# A nanobody against the helical face of a hydrogenase maturation protease

An exposed leucine marks this site on a hydrogenase maturation protease from Pseudomonadota. It projects from a helix, next to an isoleucine and a threonine, with aspartates and an arginine close by. Every structure and effect described here comes from a computed assessment of the interface, not from measurement.

Target sequence: MSIDKEATLILGVGNTLLTDEGAGIHALNHLESLYPDTPHLTFLDGGTLSFTLAAYIEECNNLIVFDAAELHQPAGSVSAFVGEEMDEFLGRARRSAHEVALLDLIDIARLTGHMPEHRALIGIQPETIEWGMEPSDVVRAGIDKARDEAVTLIEQWHPSGEERVATVA

Starting nanobody: QWQLVESGGGLVQAGGSLRLSCTASGFPIEGKSVGWYRQTAGNEREWVAFILASDLLYYADSVKGRFTISRDNAKNTVYLQMNSLKPEDTAVYYCATLNSDDYNPLSWGQGTPVTVSS

Backbone model:
């Protein structure tokens, strides 16, 4: 079964009960609000991540991941790691179970040969991680920047108006 | 010099068992994602089983319940225990690992042939 070149998975990662740790989920929700009724975009709350998400990744051509990440930049900063830059970023040694789980999902895709043709991690530098449902003010601005980075990538990766939508399912 | 060496292949009757080994030298196998693949003549390699960096296990449907992948860090080795072997399992078996440097390429061994006779 061939993969639809428009098929795009938008994955938000994190925990919205821990202030800025939920930034990836908030960015996902903000982006989804811009794309009602857009069948080629799948918006998925990845939460604590599980390997059952491997099938979603294997079935998409384009992958965008939102995550609160240590960027060594001022709080609220946003960086997009596109293609091999994403691979390099995820390959760095990290201790969080969350980063290990995301690496596992990417490794499954790579080992099976189903790596998305286009992929990016959009990281948001957190300020605070404590109990709370709301991100800090500086991270709120970062969430909007992350959403806008994703819009740019979606438009860049969407085949132009000449896209021949494959009817193979 | 980093390399993987497969061993343990051979001739076995249907219903029998073999244990394949993938031994790493020059780097620790601990914390690496390692896959077993197999290839029959004229076909592309197909994946069989993975042990991920987290030690999570992942199997192809054709081998679930019959094959078991495991890791022994002290011996720097990944094993593939193959039980209830079928003639369809006849292939050259390869292990590969994801390199953890920036390019993340698969590094392959030379393969170990397995023949399952009826």
């Amino acid at each position: 079964m061939s993969i639809d070149k428009e098929a795009t998975l938008i994955l938000g990662v994190g925990n919205t009960l821990l202030t800025d740790e939920g930034a990836g989920i908030h960015a996902l929700n903000h982006l989804e609000s811009l794309y009602p009724d857009t069948p080629h975009l799948t918006f998925l709350d990845g939460g604590t991540l599980s390997f059952t998400l491997a099938a979603y990744i294997e079935e998409c051509n384009n992958l965008i991941v939102f995550d609160a990440a240590e960027l060594h930049q001022p709080a609220g900063s946003v960086s997009a790691f596109v293609g091999e830059e994403m691979d390099e970023f995820l390959g760095r040694a990290r201790r969080s179970a969350h980063e290990v789980a995301l690496l596992d999902l990417i490794d499954i895709a790579r080992l099976t040969g189903h790596m998305p043709e286009h992929r990016a991690l959009i990281g948001i530098q957190p300020e605070t991680i404590e109990w709370g449902m709301e991100p800090s003010d500086v991270v709120r601005a970062g969430i909007d920047k992350a959403r806008d980075e994703a819009v740019t990538l979606i438009e860049q990766w969407h085949p132009s108006g000449e896209e021949r939508v494959a009817t193979v399912a | 010099q980093w390399q993987l060496v497969e061993s343990g292949g051979g001739l076995v009757q249907a219903g029998g068992s073999l244990r394949l080994s993938c031994t790493a030298s020059g780097f620790p196998i601990e914390g690496k994602s390692v896959g077993w693949y197999r290839q029959t003549a004229g076909n592309e390699r197909e994946w069989v089983a993975f042990i991920l960096a987290s030690d999570l296990l992942y199997y192809a449907d054709s081998v679930k319940g019959r094959f078991t992948i495991s890791r022994d860090n002290a011996k720097n080795t990944v094993y593939l225990q193959m039980n209830s072997l079928k003639p369809e399992d006849t292939a050259v078996y390869y292990c590969a690992t994801l390199n953890s440097d920036d390019y993340n390429p698969l590094s392959w061994g030379q393969g170990t042939p397995v023949t399952v006779s009826s």

Numbering runs sequentially along each chain and follows no antibody scheme. Substitutions are always in the binder, and each candidate is built on the running best and compared with it.

## Along the Leu111 helix

The first candidate is F50Y+L98Y+L106G. In CDR2, Phe50 rests on target Leu111 and Thr112. In CDR3, Leu98 lies against target Asp107, Arg110 and Leu111, while Leu106 grazes that same leucine. The candidate ranks far lower than the start. No reliable pose emerges, and the three effects cannot be separated.

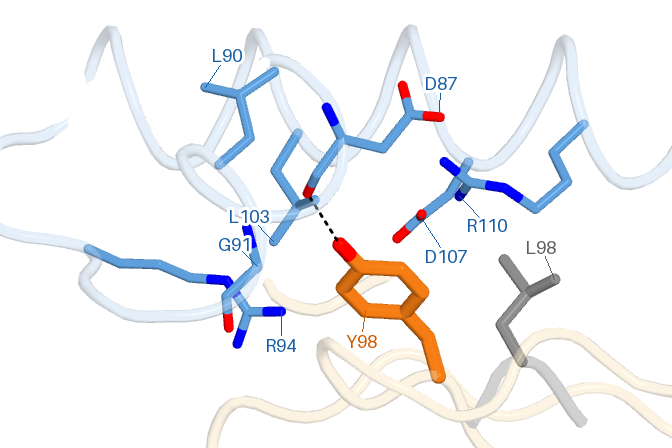
L98Y, with the old side chain in gray, the new one in orange and target residues, including Asp107 and Arg110, in blue. Dashes in these pictures mark polar contacts in a single prediction; a bond that most other predictions lack is treated as absent in the text.

In A53K+S54K+D102K, only Ser54 of CDR2 has a steady partner beforehand, hydrogen bonding to target Asp104. Predicted binding is greatly reduced, and the model cannot place the binder with confidence. Losing that short polar link may contribute, since a long lysine need not reproduce its geometry.

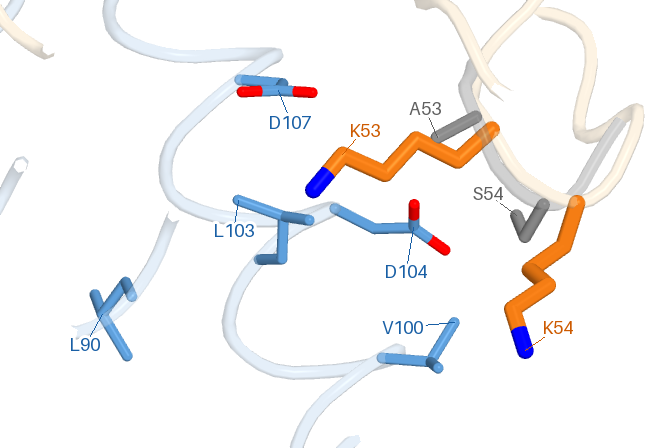
S54K and A53K laid onto the earlier pose, near target Leu103, Asp104 and Asp107.

N104E alters a CDR3 asparagine that only brushes target Arg110. It ranks far lower, with no dependable pose. So faint a contact does not explain so large a loss.

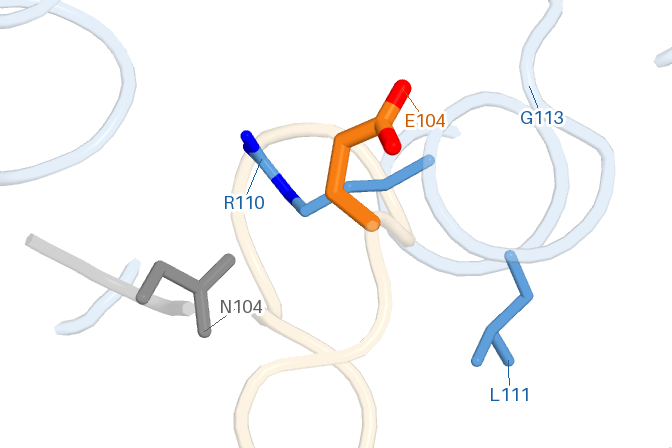
N104E laid onto the earlier pose, beside target Arg110 and Leu111.

L52R replaces a CDR2 leucine seated on target Asp104 and Ile108. This candidate is predicted to bind much more weakly, and its placement is uncertain. Arginine could in principle pair with the aspartate, but it is probably too long and polar to fit against the isoleucine.

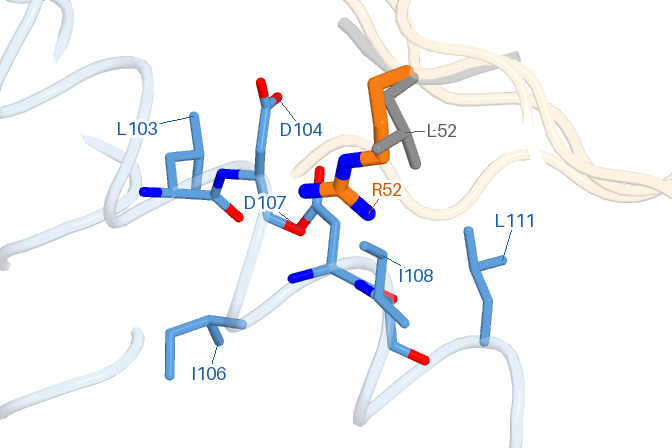
L52R laid onto the earlier pose, among target Asp104, Asp107 and Ile108.

Y58R+L98Y+N104D changes Tyr58 of CDR2, which leans on target Ile108, along with Leu98 on the helix and Asn104 at the edge of target Arg110. Predicted binding is reduced. Without a trustworthy pose, no single substitution can be blamed.

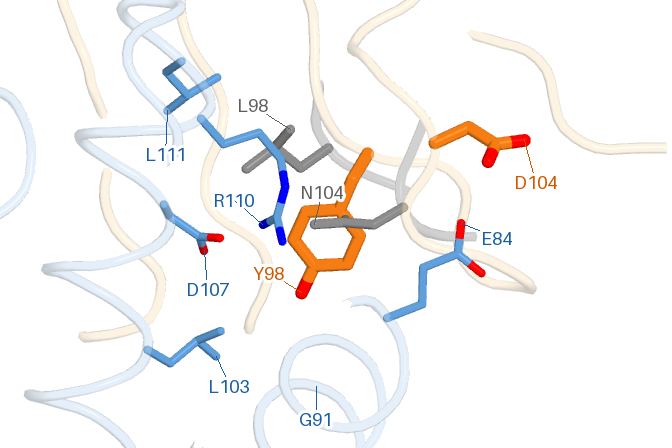
L98Y and N104D, with target Glu84, Asp107, Arg110 and Leu111.

S54N+L98I+L106M exchanges the serine bonded to target Asp104 and two leucines that reach target Leu111. It ranks far lower and has no settled pose. These exchanges are chemically mild, so shape may matter at one or more of the positions.

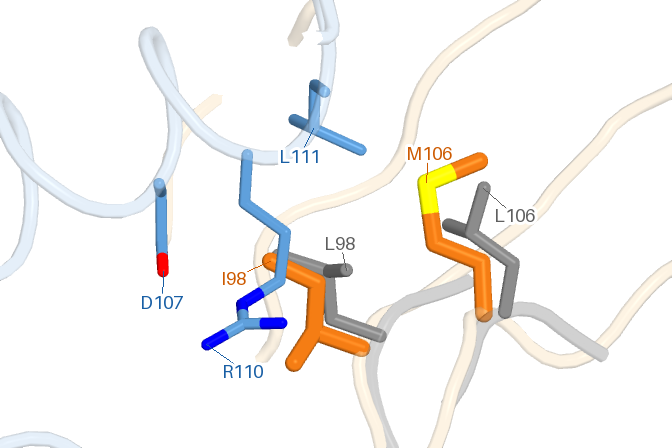
L98I and L106M, with target Asp107, Arg110 and Leu111.

Y58R alone removes the ring lying on target Ile108. Predicted binding falls steeply, again without a clear pose. The isoleucine likely prefers a broad aromatic cover to a flexible, charged chain.

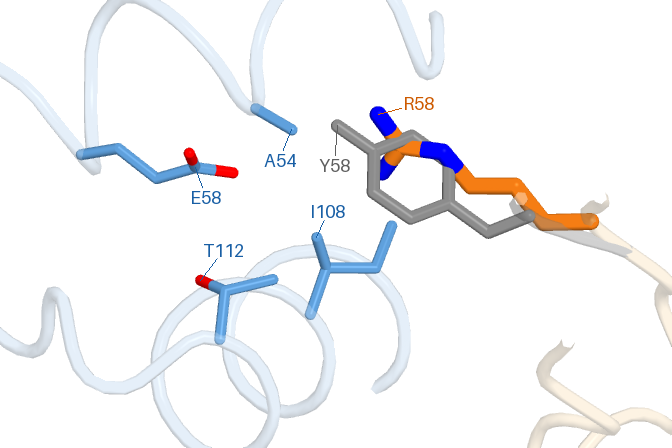
Y58R, with target Glu58, Ile108 and Thr112.

L98Y alone replaces the leucine spanning target Asp107, Arg110 and Leu111. It ranks higher and succeeds the start as the running best. Tyr98 packs against target Arg110, and a ring with a polar tip plausibly suits this charged stretch. The earlier losses involving L98Y therefore seem to come from its companion substitutions or from the combinations.

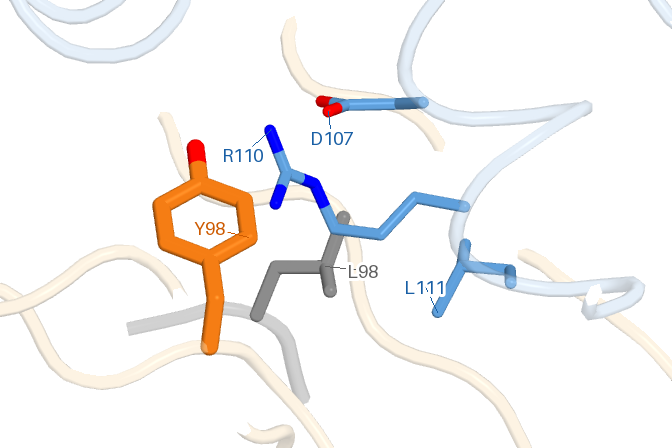
L98Y, with target Asp107, Arg110 and Leu111.

## The nonpolar contacts at Phe51 and Leu111

P28S+L56Y+P105N changes Leu56 of CDR2, which touches target Phe51, and prolines in CDR1 and CDR3 that have no steady contact. It is predicted to bind much more tightly, and all three substitutions are carried forward with L98Y.

Tyr56 keeps the contact with target Phe51, while Ser28 and Asn105 still have no regular partner. Elsewhere, binder Tyr103 now meets target Glu84, and binder Asn104 hydrogen bonds to target Arg119. The aromatic pairing may help, and removing Pro105 may let CDR3 settle, but neither effect is isolated.

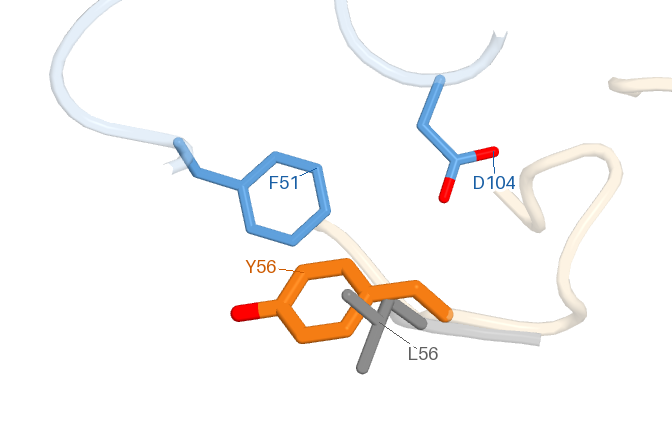
L56Y, with target Phe51 and Asp104.

G35W+A96M+L106F enlarges three binder residues around target Leu111. Gly35 and Ala96 only skim it, while Leu106 now sits against it. The candidate ranks far lower, and no convincing complex forms. Overcrowding around the target leucine is a likely cause.

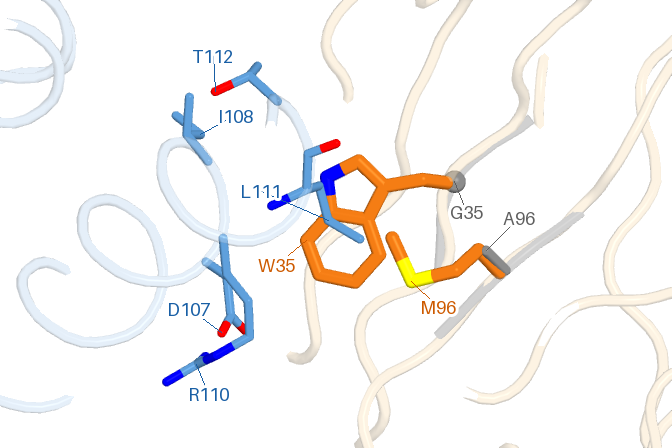
G35W and A96M laid onto the earlier pose, around target Ile108, Leu111 and Thr112.

## The Glu84 edge and the neighbouring helix

N104D puts a charge on the binder asparagine that now hydrogen bonds to target Glu84 and Arg119. Predicted binding is essentially unchanged, and the asparagine stays. The aspartate forms a salt bridge with Arg119 but sits close to the negative Glu84, so attraction and repulsion may cancel.

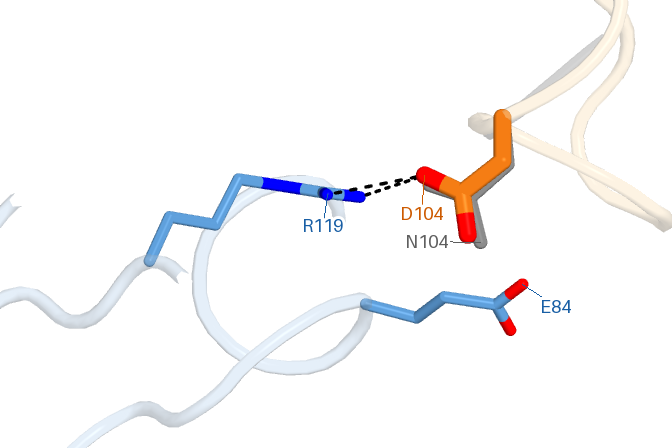
N104D, with target Glu84 and Arg119.

Y58T+Y103V+L106F alters Tyr58 on target Ile108, Leu106 on target Leu111, and Tyr103 of CDR3. That tyrosine lies across target Glu84, Asp87 and Glu88 and makes a backbone hydrogen bond to target Arg110. Predicted binding is sharply reduced, leaving the pose undetermined. Trading two rings for short, branched side chains probably sacrifices packing, though Phe106 could also contribute.

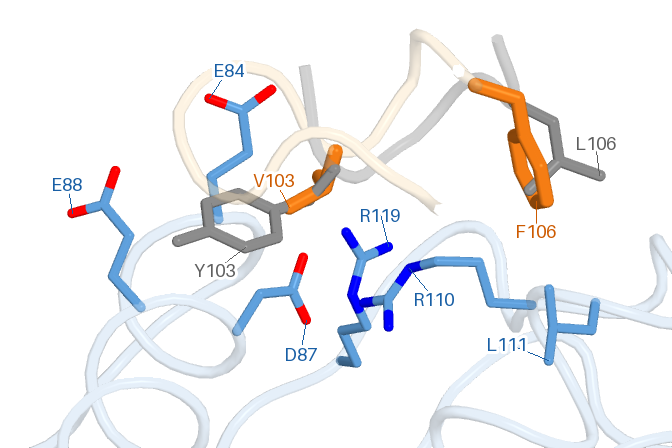
Y103V and L106F, with target Glu84, Asp87, Glu88 and Leu111.

G31F+V34I+N104D combines two CDR1 changes with the exchange beside target Glu84 and Arg119. Gly31 makes a backbone hydrogen bond to target Arg94, and Val34 just reaches target Leu111. The candidate ranks about level and is not kept. Phe31 and Ile34 touch those respective partners only lightly, and the aspartate again meets both charges, so there appears to be little net gain.

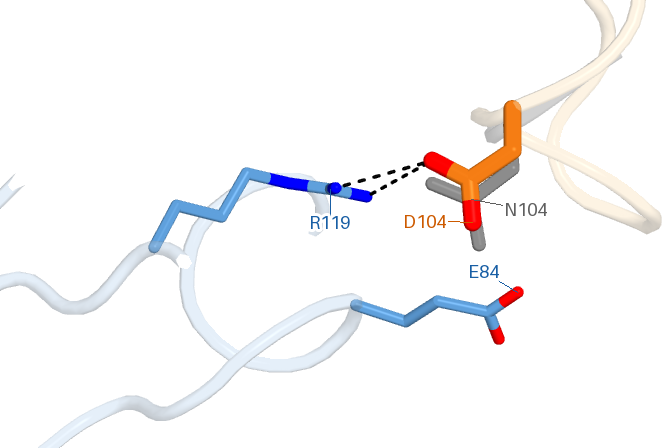
N104D, beside target Glu84 and Arg119.

F50N+Y58V+N104G shrinks Phe50 on target Leu111 and Thr112, Tyr58 on target Ile108, and the asparagine bonded to target Glu84 and Arg119. It is predicted to bind far more weakly.

Asn50 retains only the leucine contact, Val58 scarcely reaches the helix, and Gly104 has no steady partner. The binder shifts, so Ser33 loses its hold on target Asp107 and Tyr37 loses its hydrogen bond to the backbone of target Leu111. New packing by binder Trp47, Tyr56 and Tyr103 does not compensate. The replaced side chains probably help, as a group, to keep the nanobody in register.

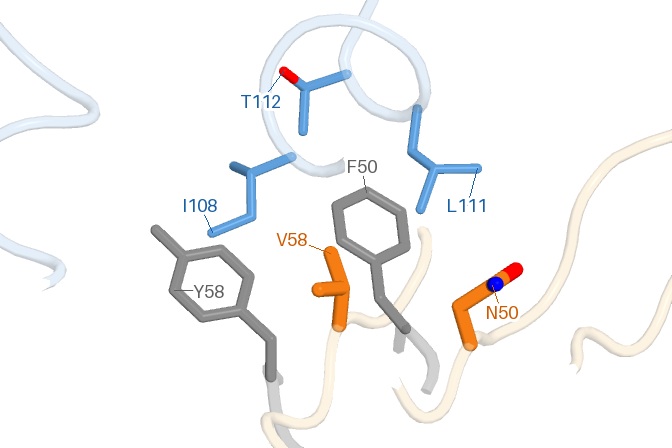
F50N and Y58V, with target Ile108, Leu111 and Thr112.

Y103R swaps the ring lying over target Glu84, Asp87 and Glu88 for a positive side chain. It ranks lower. The arginine makes only glancing contact with target Asp87 and Arg110, although binder Asp102 is no longer close to the like charge of target Glu84. This acidic patch seems to reward a ring's packing more than an opposite charge.

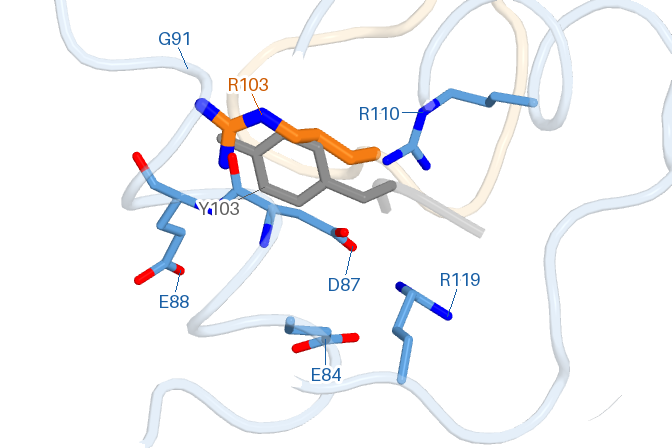
Y103R, with target Glu84, Asp87, Glu88 and Arg110.

## The polar contacts at Arg94 and Asp107

G31D adds a carboxylate to the glycine whose backbone bonds to target Arg94. Predicted binding is about the same, and the glycine is retained. Asp31 forms no lasting contact despite the nearby positive charge, which suggests that this position contributes little.

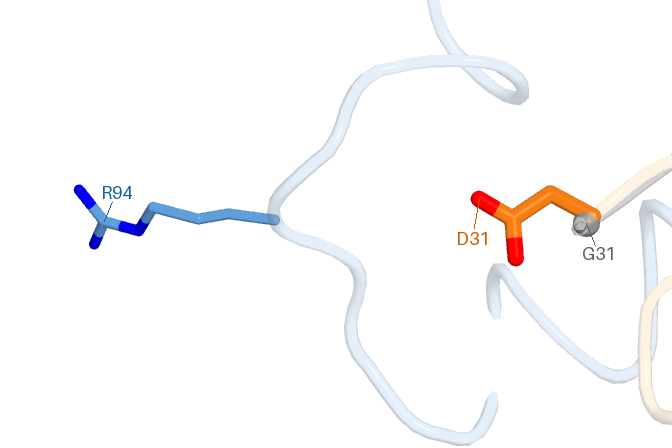
G31D, with target Arg94.

Y98F removes the hydroxyl from Tyr98, which in the running best hydrogen bonds to target Asp107 and packs against both it and Arg110. The candidate ranks far lower. Phe98 still contacts both residues and also reaches target Leu111, but the hydrogen bond is gone, and binder Tyr103 comes off target Glu84. The hydroxyl, which leucine also lacks, likely anchors CDR3 to the helix.

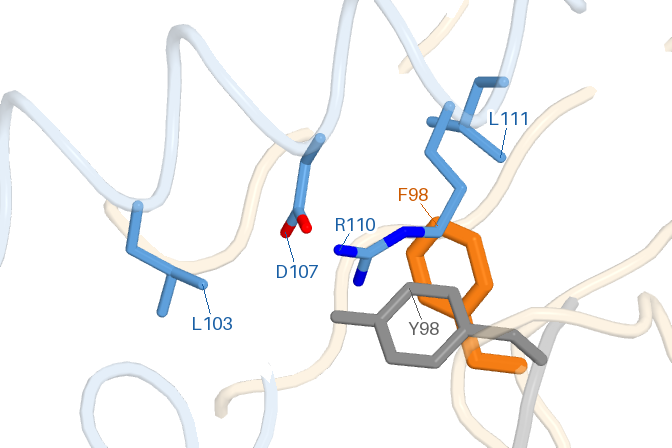
Y98F, with target Asp107, Arg110 and Leu111.

## The whole interface

The best design overall is P28S+L56Y+L98Y+P105N. It ranks far higher than the start, and its interface is predicted with confidence.

Final sequence: QWQLVESGGGLVQAGGSLRLSCTASGFSIEGKSVGWYRQTAGNEREWVAFILASDYLYYADSVKGRFTISRDNAKNTVYLQMNSLKPEDTAVYYCATYNSDDYNNLSWGQGTPVTVSS

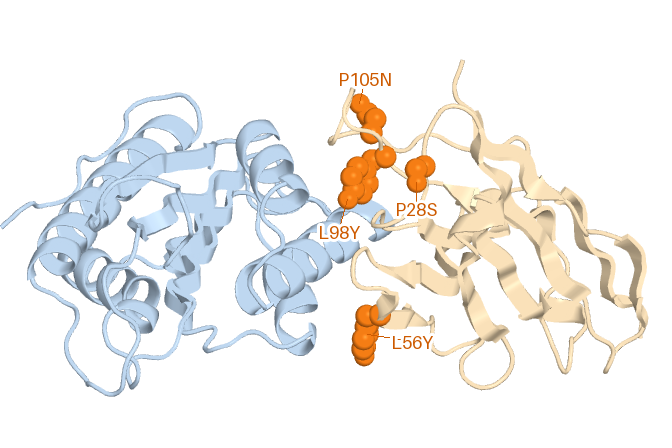
The final complex, with the target in pale blue, the binder in pale orange and the side chains that differ from the start as orange spheres.

The predictions favor a nonpolar cradle for target Ile108, Leu111 and Thr112, built from binder Tyr37, Trp47, Phe50, Leu52, Tyr58 and Leu106. Beside it, the small hydroxyl side chains of binder Ser33 and Ser54 bond to target Asp107 and Asp104, respectively.

Single substitutions support tyrosine at binder position 98, for its hydroxyl, and at 103, apparently for its ring. Binder Tyr56 on target Phe51 is favored as part of a set with the two proline replacements. At binder position 104, asparagine bridges target Glu84 and Arg119, and aspartate does about as well.

The predictions argue against arginine at binder positions 52, 58 and 103, and against glutamate at 104 in the starting design. Combined substitutions also caution against adding bulk around target Leu111 or shrinking the aromatic residues that cover its helix. Although the site is rich in charged residues, no added charge improves predicted binding, and the favored binder relies on close packing and well-placed neutral hydrogen bonding groups.